A leucine on a loop of the target, a Peptidase S24-like protein from Pseudonocardiaceae, was the most distinctive residue of this site: it offered the starting nanobody both a greasy side chain to lean on and a backbone to hydrogen bond with.

Target sequence: MKSLGRWPWRRLLVRGPSMVPTLRDRDVVLLRLRGSVRQGDVALVRWAQRPGQLSVKRALRRDGDGWHVEGDNAFGSTDSRELGPAEVLGVIRWRLWPKPGRLR

Starting nanobody: EVQLVESGGRLVRTGGSLRLSCAASGYTFSFYAMGWFRQAPGKEREVVAAISAAVDVTWYADSVKGRFTISRDNAKNTVYLQMNSLKPEDTAVYYCAREDVGISEFNRPENYAYWGQGTQVTVSS

The two are predicted to dock like this:
């Protein structure tokens, strides 16, 4: 991925309901690329079997070379329960808009 | 209003190269995935290449892998398609498109709601 090595911070528009109530559709968050992931972090992830998809999920535990991740929304998340471990691309700890604050 | 304007399509010979550009305006460019699509006469529109928001993850159709490269320049609000080793089968109208709303699957045509007018690429023997 060219152009990703200089500045590790990106603004990211959250899409969909899978992280409700922690994050809502169209929240703007601060993404840190290649940051250390800890249990309980919200992360930008991908699955190898879905190469045209990126998702925001909560990293619950390591699973092999990746992480078992789940959406916070009990009613609306397709995640590691179905897809297995995910690759973490970056960590999200702050919402910037509409309500600035640290994520829980 | 969202506007997408493609440029760069022309007649080229087999084995040649061509770079398409798509200038975007009317929205926060870096928040959205972008895709290049093509439609040949008598065929359905197909996704050729796509690039994600934020992290620039790319996806390519099998027919173009290794020959085509999608890229974006968020400072210029522009997405590019570099096409190398062109074949007659690449002849088509090429469209730039922006992914729209609620879905992170940026390689699916149904997830694209805003389209350019298209630019013709013709590859001759």
């Amino acid at each position: 991925m060219k152009s990703l090595g200089r500045w590790p911070w990106r603004r990211l528009l959250v899409r969909g309901p899978s992280m409700v109530p922690t994050l809502r559709d169209r929240d703007v968050v601060l993404l840190r690329l290649r940051g250390s992931v800890r249990q309980g972090d919200v992360a930008l992830v991908r699955w190898a079997q879905r190469p045209g998809q990126l998702s925001v999920k909560r990293a619950l535990r390591r699973d092999g070379d990746g992480w078992h991740v789940e959406g916070d929304n009990a009613f609306g998340s397709t995640d590691s329960r179905e897809l297995g471990p995910a690759e973490v691309l970056g960590v999200i700890r702050w919402r910037l808009w509409p309500k600035p604050g640290r994520l829980r | 209003e969202v506007q997408l304007v493609e440029s760069g399509g022309r007649l080229v010979r087999t084995g040649g190269s061509l770079r398409l550009s798509c200038a975007a305006s009317g929205y926060t460019f870096s928040f959205y995935a972008m895709g290049w699509f093509r439609q040949a006469p008598g065929k359905e529109r197909e996704v050729v290449a796509a690039i994600s928001a934020a992290v620039d993850v790319t996806w390519y159709a099998d027919s173009v892998k290794g020959r085509f490269t999608i890229s974006r320049d968020n400072a210029k609000n522009t997405v590019y398609l570099q096409m190398n080793s062109l074949k007659p089968e690449d002849t088509a109208v090429y469209y730039c498109a922006r992914e729209d709303v609620g879905i992170s699957e940026f390689n699916r045509p149904e997830n694209y709601a805003y389209w350019g007018q298209g630019t013709q690429v013709t590859v001759s023997s």

All structures and outcomes here came from computation, and none was measured at the bench. Numbering runs sequentially along each chain, not by an antibody scheme.

That leucine was target Leu54, and the binder's CDR3 ran alongside it and the neighbouring Gly52 and Gln53. CDR1 lay against target Arg11, Leu13 and Val28, while CDR2 reached target Leu33, Leu44, Pro51 and Leu54. Each variant was made from the parent sequence, meaning the best design up to that point.

Leucine in place of Thr28, threonine in place of Ser104 and arginine in place of Phe106, checked in silico, looked like a large downgrade. No reliable binding mode emerged. Binder Ser104 and Phe106 had made main-chain hydrogen bonds with target Leu54 and Gly52, respectively, so added branching and charge may have disturbed that pairing.

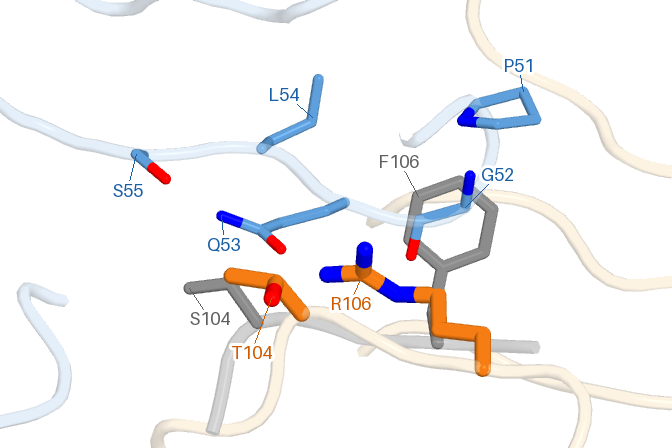
Arginine in place of Phe106 and threonine in place of Ser104, overlaid on the parent pose by target Gly52 to Leu54, with old side chains gray, new ones orange and target residues blue. Throughout, dashed lines are the polar contacts of just the one model drawn; the text goes by what most predictions agree on, which may be fewer bonds.

Relative to the parent sequence, phenylalanine in place of Val55 and arginine in place of Gly102 greatly weakened the predicted association. The model could not place this binder with confidence. Its Val55 had rested on target Leu33 and Leu44, where a ring might not fit, and its Gly102 had grazed target Arg15, plausibly a poor neighbour for another arginine.

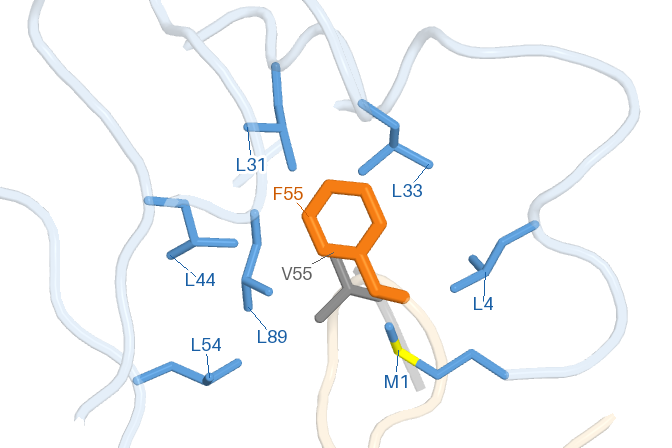
Phenylalanine in place of Val55, overlaid on the parent pose near target Leu33, Leu44 and Leu54.

The variant with leucine in place of Phe31, serine in place of Asp56 and alanine in place of Ser104 was one to drop, predicted to bind far worse. It gave no dependable pose. It lacked both the ring that had covered target Arg11, Leu13 and Val28 and the hydroxyl that had bonded to the target's Leu54 backbone, so no single change could be blamed.

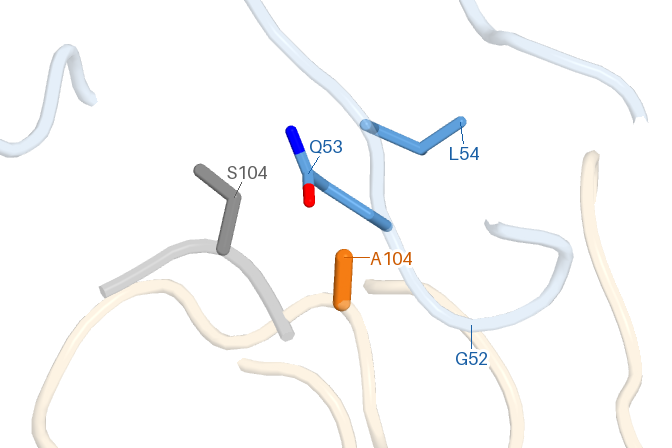
Alanine in place of Ser104, overlaid on the parent pose by target Gly52, Gln53 and Leu54.

The model suggested that histidine in place of Phe31 and lysine in place of Ser52 left affinity far lower than before. Docking became uncertain. Histidine brought a more polar ring to target Leu13 and Val28, and lysine put a long, charged chain where serine had touched target Leu54. Either could have suited those nonpolar surfaces poorly.

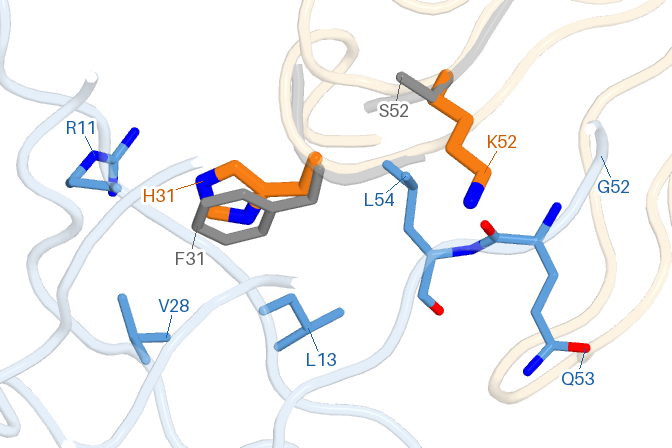
Histidine in place of Phe31 and lysine in place of Ser52, overlaid on the parent pose near target Leu13, Val28 and Leu54.

Proline in place of Val55 with valine in place of Ser104 looked like a major downgrade in silico. There was no trustworthy complex to inspect. Proline's restricted backbone may have reshaped CDR2 beside target Leu33 and Leu44, while valine put a branched side chain at the bond to target Leu54.

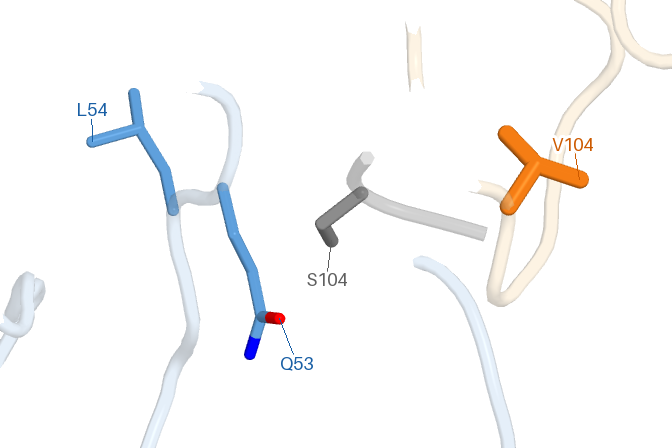
Valine in place of Ser104, overlaid on the parent pose by target Gln53 and Leu54.

Compared with the parent sequence, aspartate in place of Glu99 and glycine in place of Ser104 sharply weakened the computed association. The binder found no convincing position. Its Glu99 had formed a salt bridge with target Arg15, which the shorter aspartate may have failed to reach. Glycine removed the side-chain contact with target Leu54, but this variant could not separate the two effects.

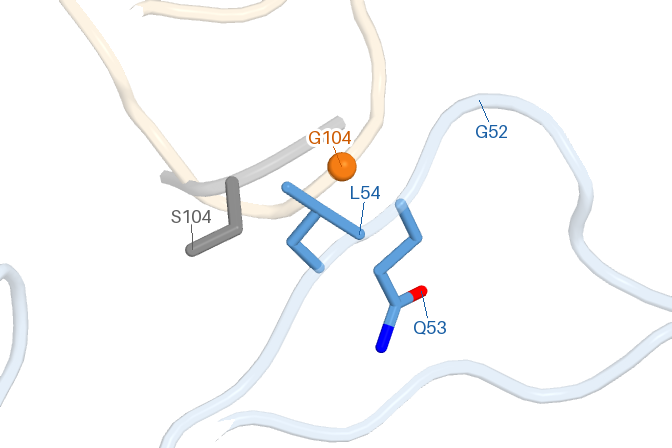
Glycine in place of Ser104, overlaid on the parent pose by target Gly52, Gln53 and Leu54.

The variant carrying tyrosine in place of Phe31 and leucine in place of Asp100 was a drop, with much worse predicted binding. Its placement was unreliable. Tyrosine added a hydroxyl near target Leu13 and Val28, and leucine removed a negative charge at the edge of target Arg15. Either might have been costly.

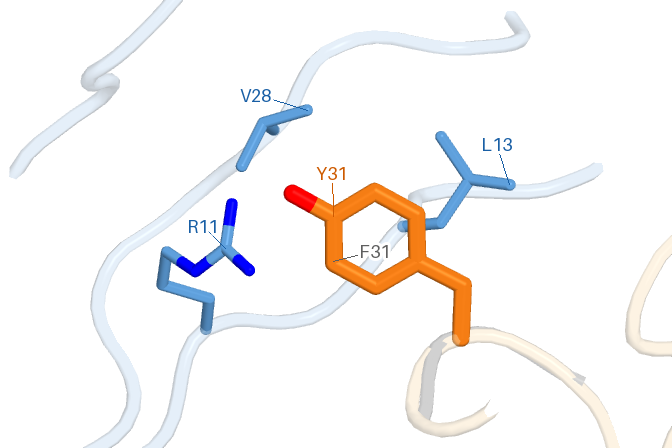
Tyrosine in place of Phe31, overlaid on the parent pose near target Arg11, Leu13 and Val28.

According to the model, arginine in place of Ser104 and leucine in place of Phe106 left affinity much lower. Binder Arg104 only brushed target Gly52 and Gln53, and the main-chain bonds to target Leu54 and Gly52 disappeared. Binder Glu105 and Asn107 also lost their packing, which suggested that this stretch of CDR3 had peeled away. A new bond from the binder's Phe31 backbone to target Arg15 evidently did not compensate.

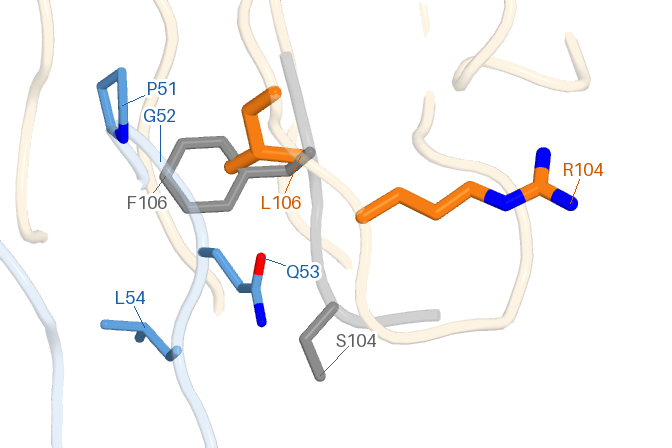
Leucine in place of Phe106 and arginine in place of Ser104, with target Pro51 to Leu54.

Checked computationally, tryptophan in place of Tyr32, phenylalanine in place of Ser104 and tyrosine in place of Glu105 looked like a downgrade. Binder Trp32 kept target Leu13 and added Arg15, and binder Tyr105 still lay against target Gln53. Binder Phe104, however, rested on target Arg15 and no longer bonded to Leu54, a plausible source of the loss.

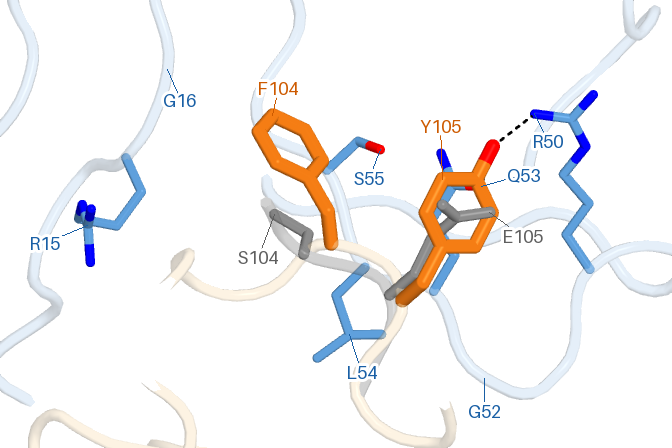
Phenylalanine in place of Ser104 and tyrosine in place of Glu105, with target Arg15, Gln53 and Leu54.

Against the parent sequence, still the starting nanobody, leucine in place of Phe31 and alanine in place of Ser104 greatly weakened the modelled association. No credible pose resulted. This pair had already failed alongside serine in place of Asp56, so that third change was not needed for the failure. Whether the trouble lay near target Val28 or Leu54 remained open.

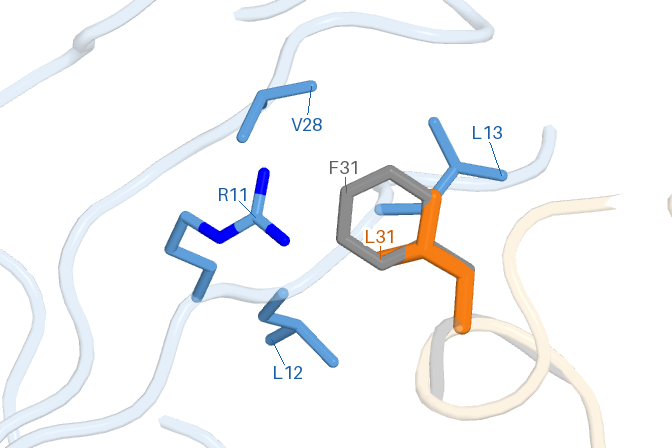
Leucine in place of Phe31, overlaid on the parent pose near target Arg11, Leu12, Leu13 and Val28.

The variant with valine in place of Ile103 and glycine in place of Ser104 was a keeper, predicted to bind better, and became the parent sequence. Binder Ile103 had hardly reached target Arg15, whereas Val103 nestled among target Leu12, Leu44, Leu54 and Ser55, a largely hydrophobic patch suited to an aliphatic side chain. Binder Gly104 kept the main-chain bond with target Leu54.

My inference was that glycine's small size and flexibility let the valine settle in. The same glycine had failed alongside aspartate in place of Glu99, so the credit belonged to the pair.

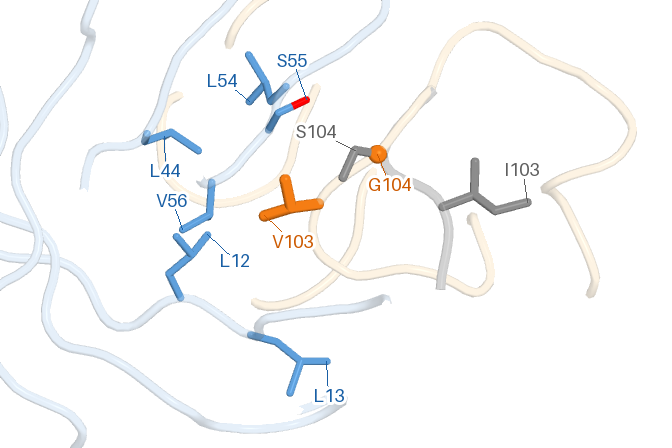
Valine in place of Ile103 and glycine in place of Ser104, with the earlier binder overlaid on the variant's pose near target Leu12, Leu44, Leu54 and Ser55.

The model indicated that methionine in place of Trp59 and tyrosine in place of Gly102 left affinity far lower. It produced no firm complex. Binder Trp59 had covered target Pro51 and Gly52, and methionine lacks a flat ring to lay on proline. Tyrosine may also have crowded the spot where glycine had skimmed target Leu13 and Arg15.

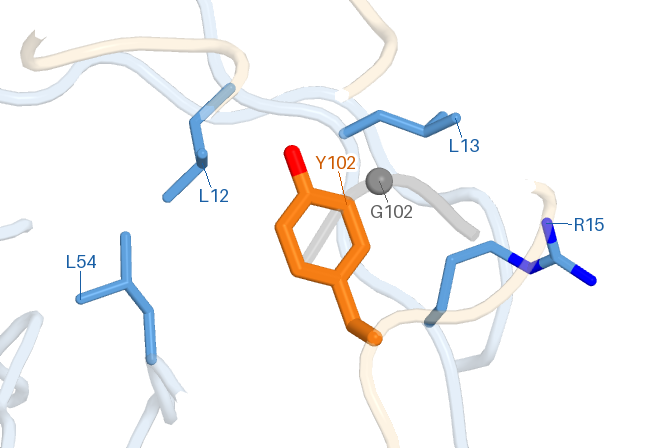
Tyrosine in place of Gly102, overlaid on the parent pose near target Leu12, Leu13, Arg15 and Leu54.

In silico, valine in place of Tyr32, glutamate in place of Val101 and leucine in place of Gly104 looked like a severe downgrade. Binder Val32 lost hold of target Leu13, and binder Glu101 gave up the packing on target Arg15 despite its complementary charge. Binder Phe31 also left target Leu13 and Val28, and binder Ala54 lost its bond to target Arg10. Binder Leu104 kept the main-chain bond with target Leu54, so the damage appeared to lie mainly along the target's strands.

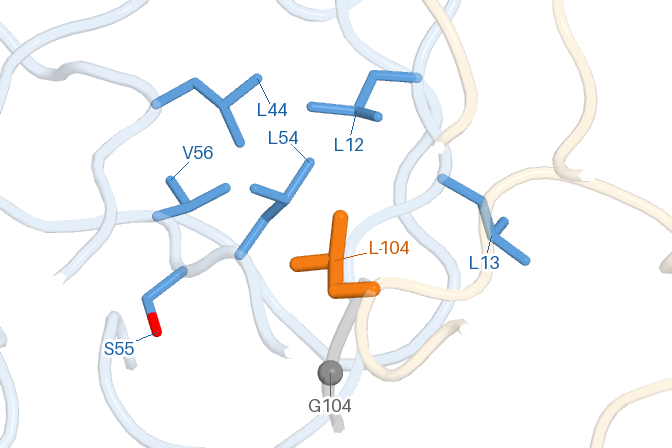
Leucine in place of Gly104, with target Leu12, Leu44, Leu54 and Ser55.

Relative to the parent sequence, lysine in place of Tyr32, glycine in place of Asp56 and glutamine in place of Asn107 severely weakened the predicted association. The pose was unresolved. Lysine replaced a ring on target Leu13 with a positive charge near target Arg15, a possible mismatch, though altering the binder's Asn107 contact with target Gly52 could also have mattered.

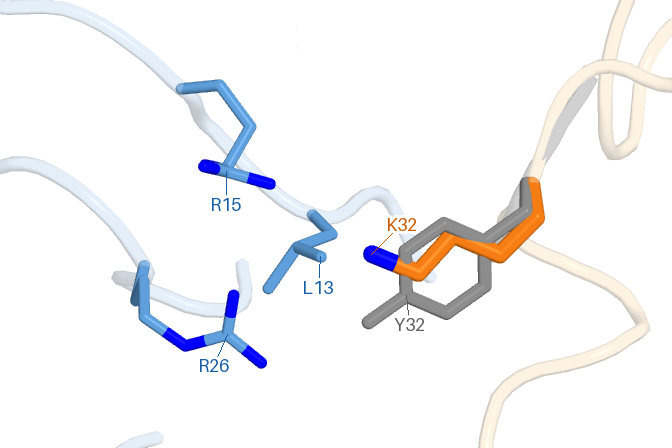
Lysine in place of Tyr32, overlaid on the parent pose near target Leu13, Arg15 and Arg26.

The variant with leucine in place of Asp100, lysine in place of Gly102 and arginine in place of Gly104 was a discard, expected to bind far worse. It could not be docked reliably. The backbones of binder Asp100 and Gly104 had bonded to target Arg15 and Leu54, respectively. A bulkier, more positive CDR3 probably sat poorly on this arginine-rich surface.

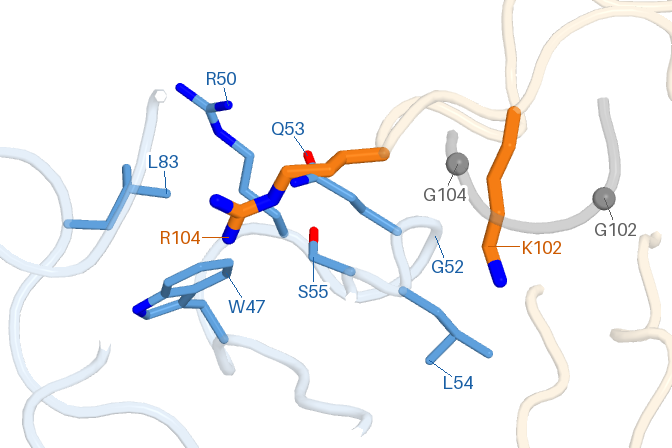
Lysine in place of Gly102 and arginine in place of Gly104, overlaid on the parent pose near target Arg50, Gln53 and Leu54.

Modelling suggested that leucine in place of Asp56, phenylalanine in place of Val103 and asparagine in place of Glu105 left affinity much lower. No clear binding mode survived. Phenylalanine may have been too large for the valine's niche among target Leu12, Leu44 and Leu54, although the binder side chain facing target Gln53 was shortened at the same time.

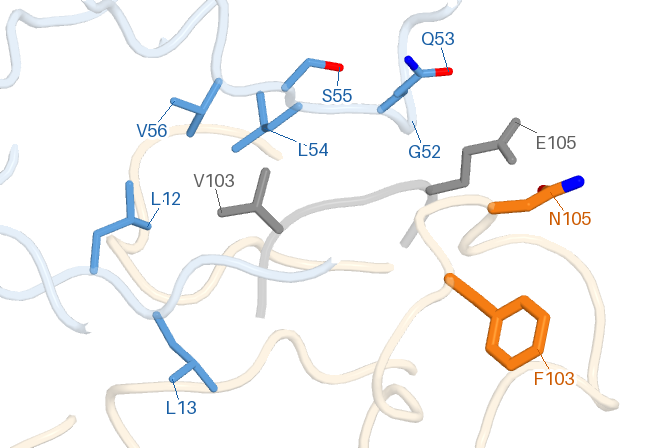
Phenylalanine in place of Val103 and asparagine in place of Glu105, overlaid on the parent pose near target Leu12, Gln53 and Leu54.

Aspartate in place of Ser30, leucine in place of Phe31 and tryptophan in place of Glu105, checked in silico, looked like an upgrade, and all three entered the parent sequence. Binder Ser30 had made no lasting contact, but Asp30 formed a salt bridge with target Arg11. Binder Leu31 kept target Arg11 and Val28 while trading Leu13 for Leu12. The broad ring of binder Trp105 spread over target Arg50, Gly52 and Gln53, where glutamate had met only Gln53.

Binder Val103 also gained a main-chain bond with target Leu13 and contact with Val56, while binder Val55 lost target Leu33. No change was isolated, and the leucine had earlier failed alongside alanine in place of Ser104, so its own contribution was uncertain.

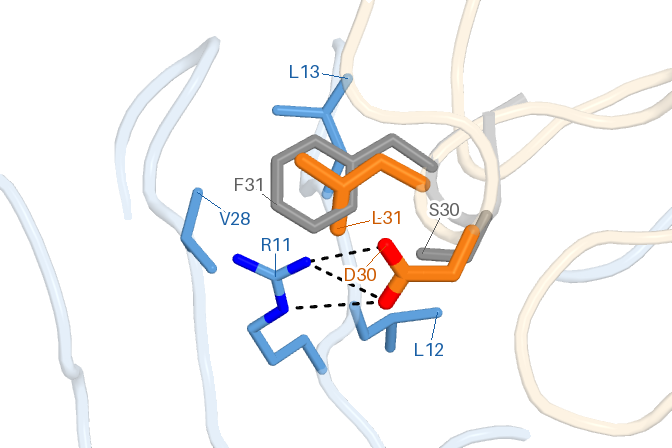
Leucine in place of Phe31 and aspartate in place of Ser30, with target Arg11, Leu12, Leu13 and Val28.

Compared with that parent sequence, tyrosine in place of Asp100, serine in place of Trp105 and glutamine in place of Phe106 greatly weakened the computed association. Binder Tyr100 preserved the backbone bond to target Arg15, but binder Ser105 made no stable contact. Binder Gln106 bonded to target Gly52 through its side chain instead of its backbone. Binder Trp59 came off target Pro51, and binder Val103 lost target Leu12 and the Leu13 bond, so removing the two rings may have loosened the wider interface.

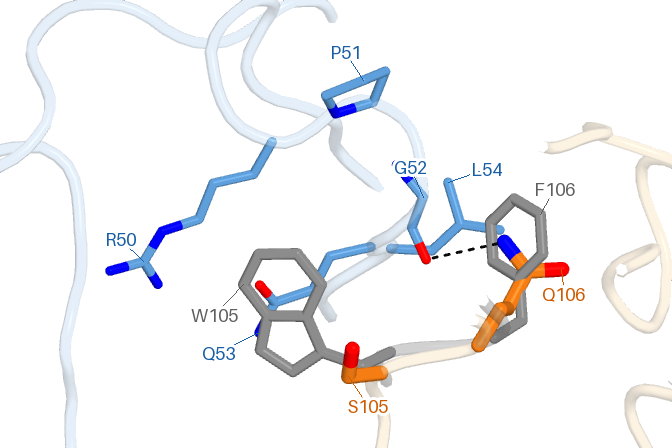
Glutamine in place of Phe106 and serine in place of Trp105, with target Arg50 to Leu54.

The best design overall therefore carried Asp30, Leu31, Val103, Gly104 and Trp105. It was predicted to bind far better than the starting nanobody, with a confidently modelled interface.

Final sequence: EVQLVESGGRLVRTGGSLRLSCAASGYTFDLYAMGWFRQAPGKEREVVAAISAAVDVTWYADSVKGRFTISRDNAKNTVYLQMNSLKPEDTAVYYCAREDVGVGWFNRPENYAYWGQGTQVTVSS

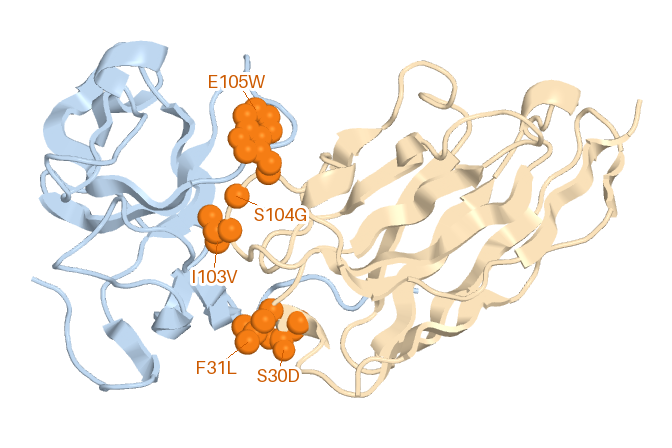
The whole final complex, with the target pale blue, the binder pale orange and side chains that differ from the start as orange spheres.

What the predictions favored was a CDR3 paired with the target's backbone: binder Val103 with target Leu13, binder Gly104 with target Leu54, and binder Phe106 with target Gly52. The preferred side chains were a compact hydrophobic one at 103, glycine beside it, and aromatics at 105 and 106 over the target's Arg50 to Gln53 loop. In CDR1, the best combination was an acid at 30 for target Arg11, leucine at 31 for target Leu12 and Val28, and a ring at 32 for target Leu13. CDR2 kept small residues at 52 and 55 against target Leu54 and Leu44, and tryptophan at 59 on target Pro51.

The predictions disfavored variants with bulk at binder positions 102 to 104, added lysine or arginine facing this already positive site, or no ring at 32, 59 or 106. Every variant combined several changes, so these preferences applied most securely to the combinations tried.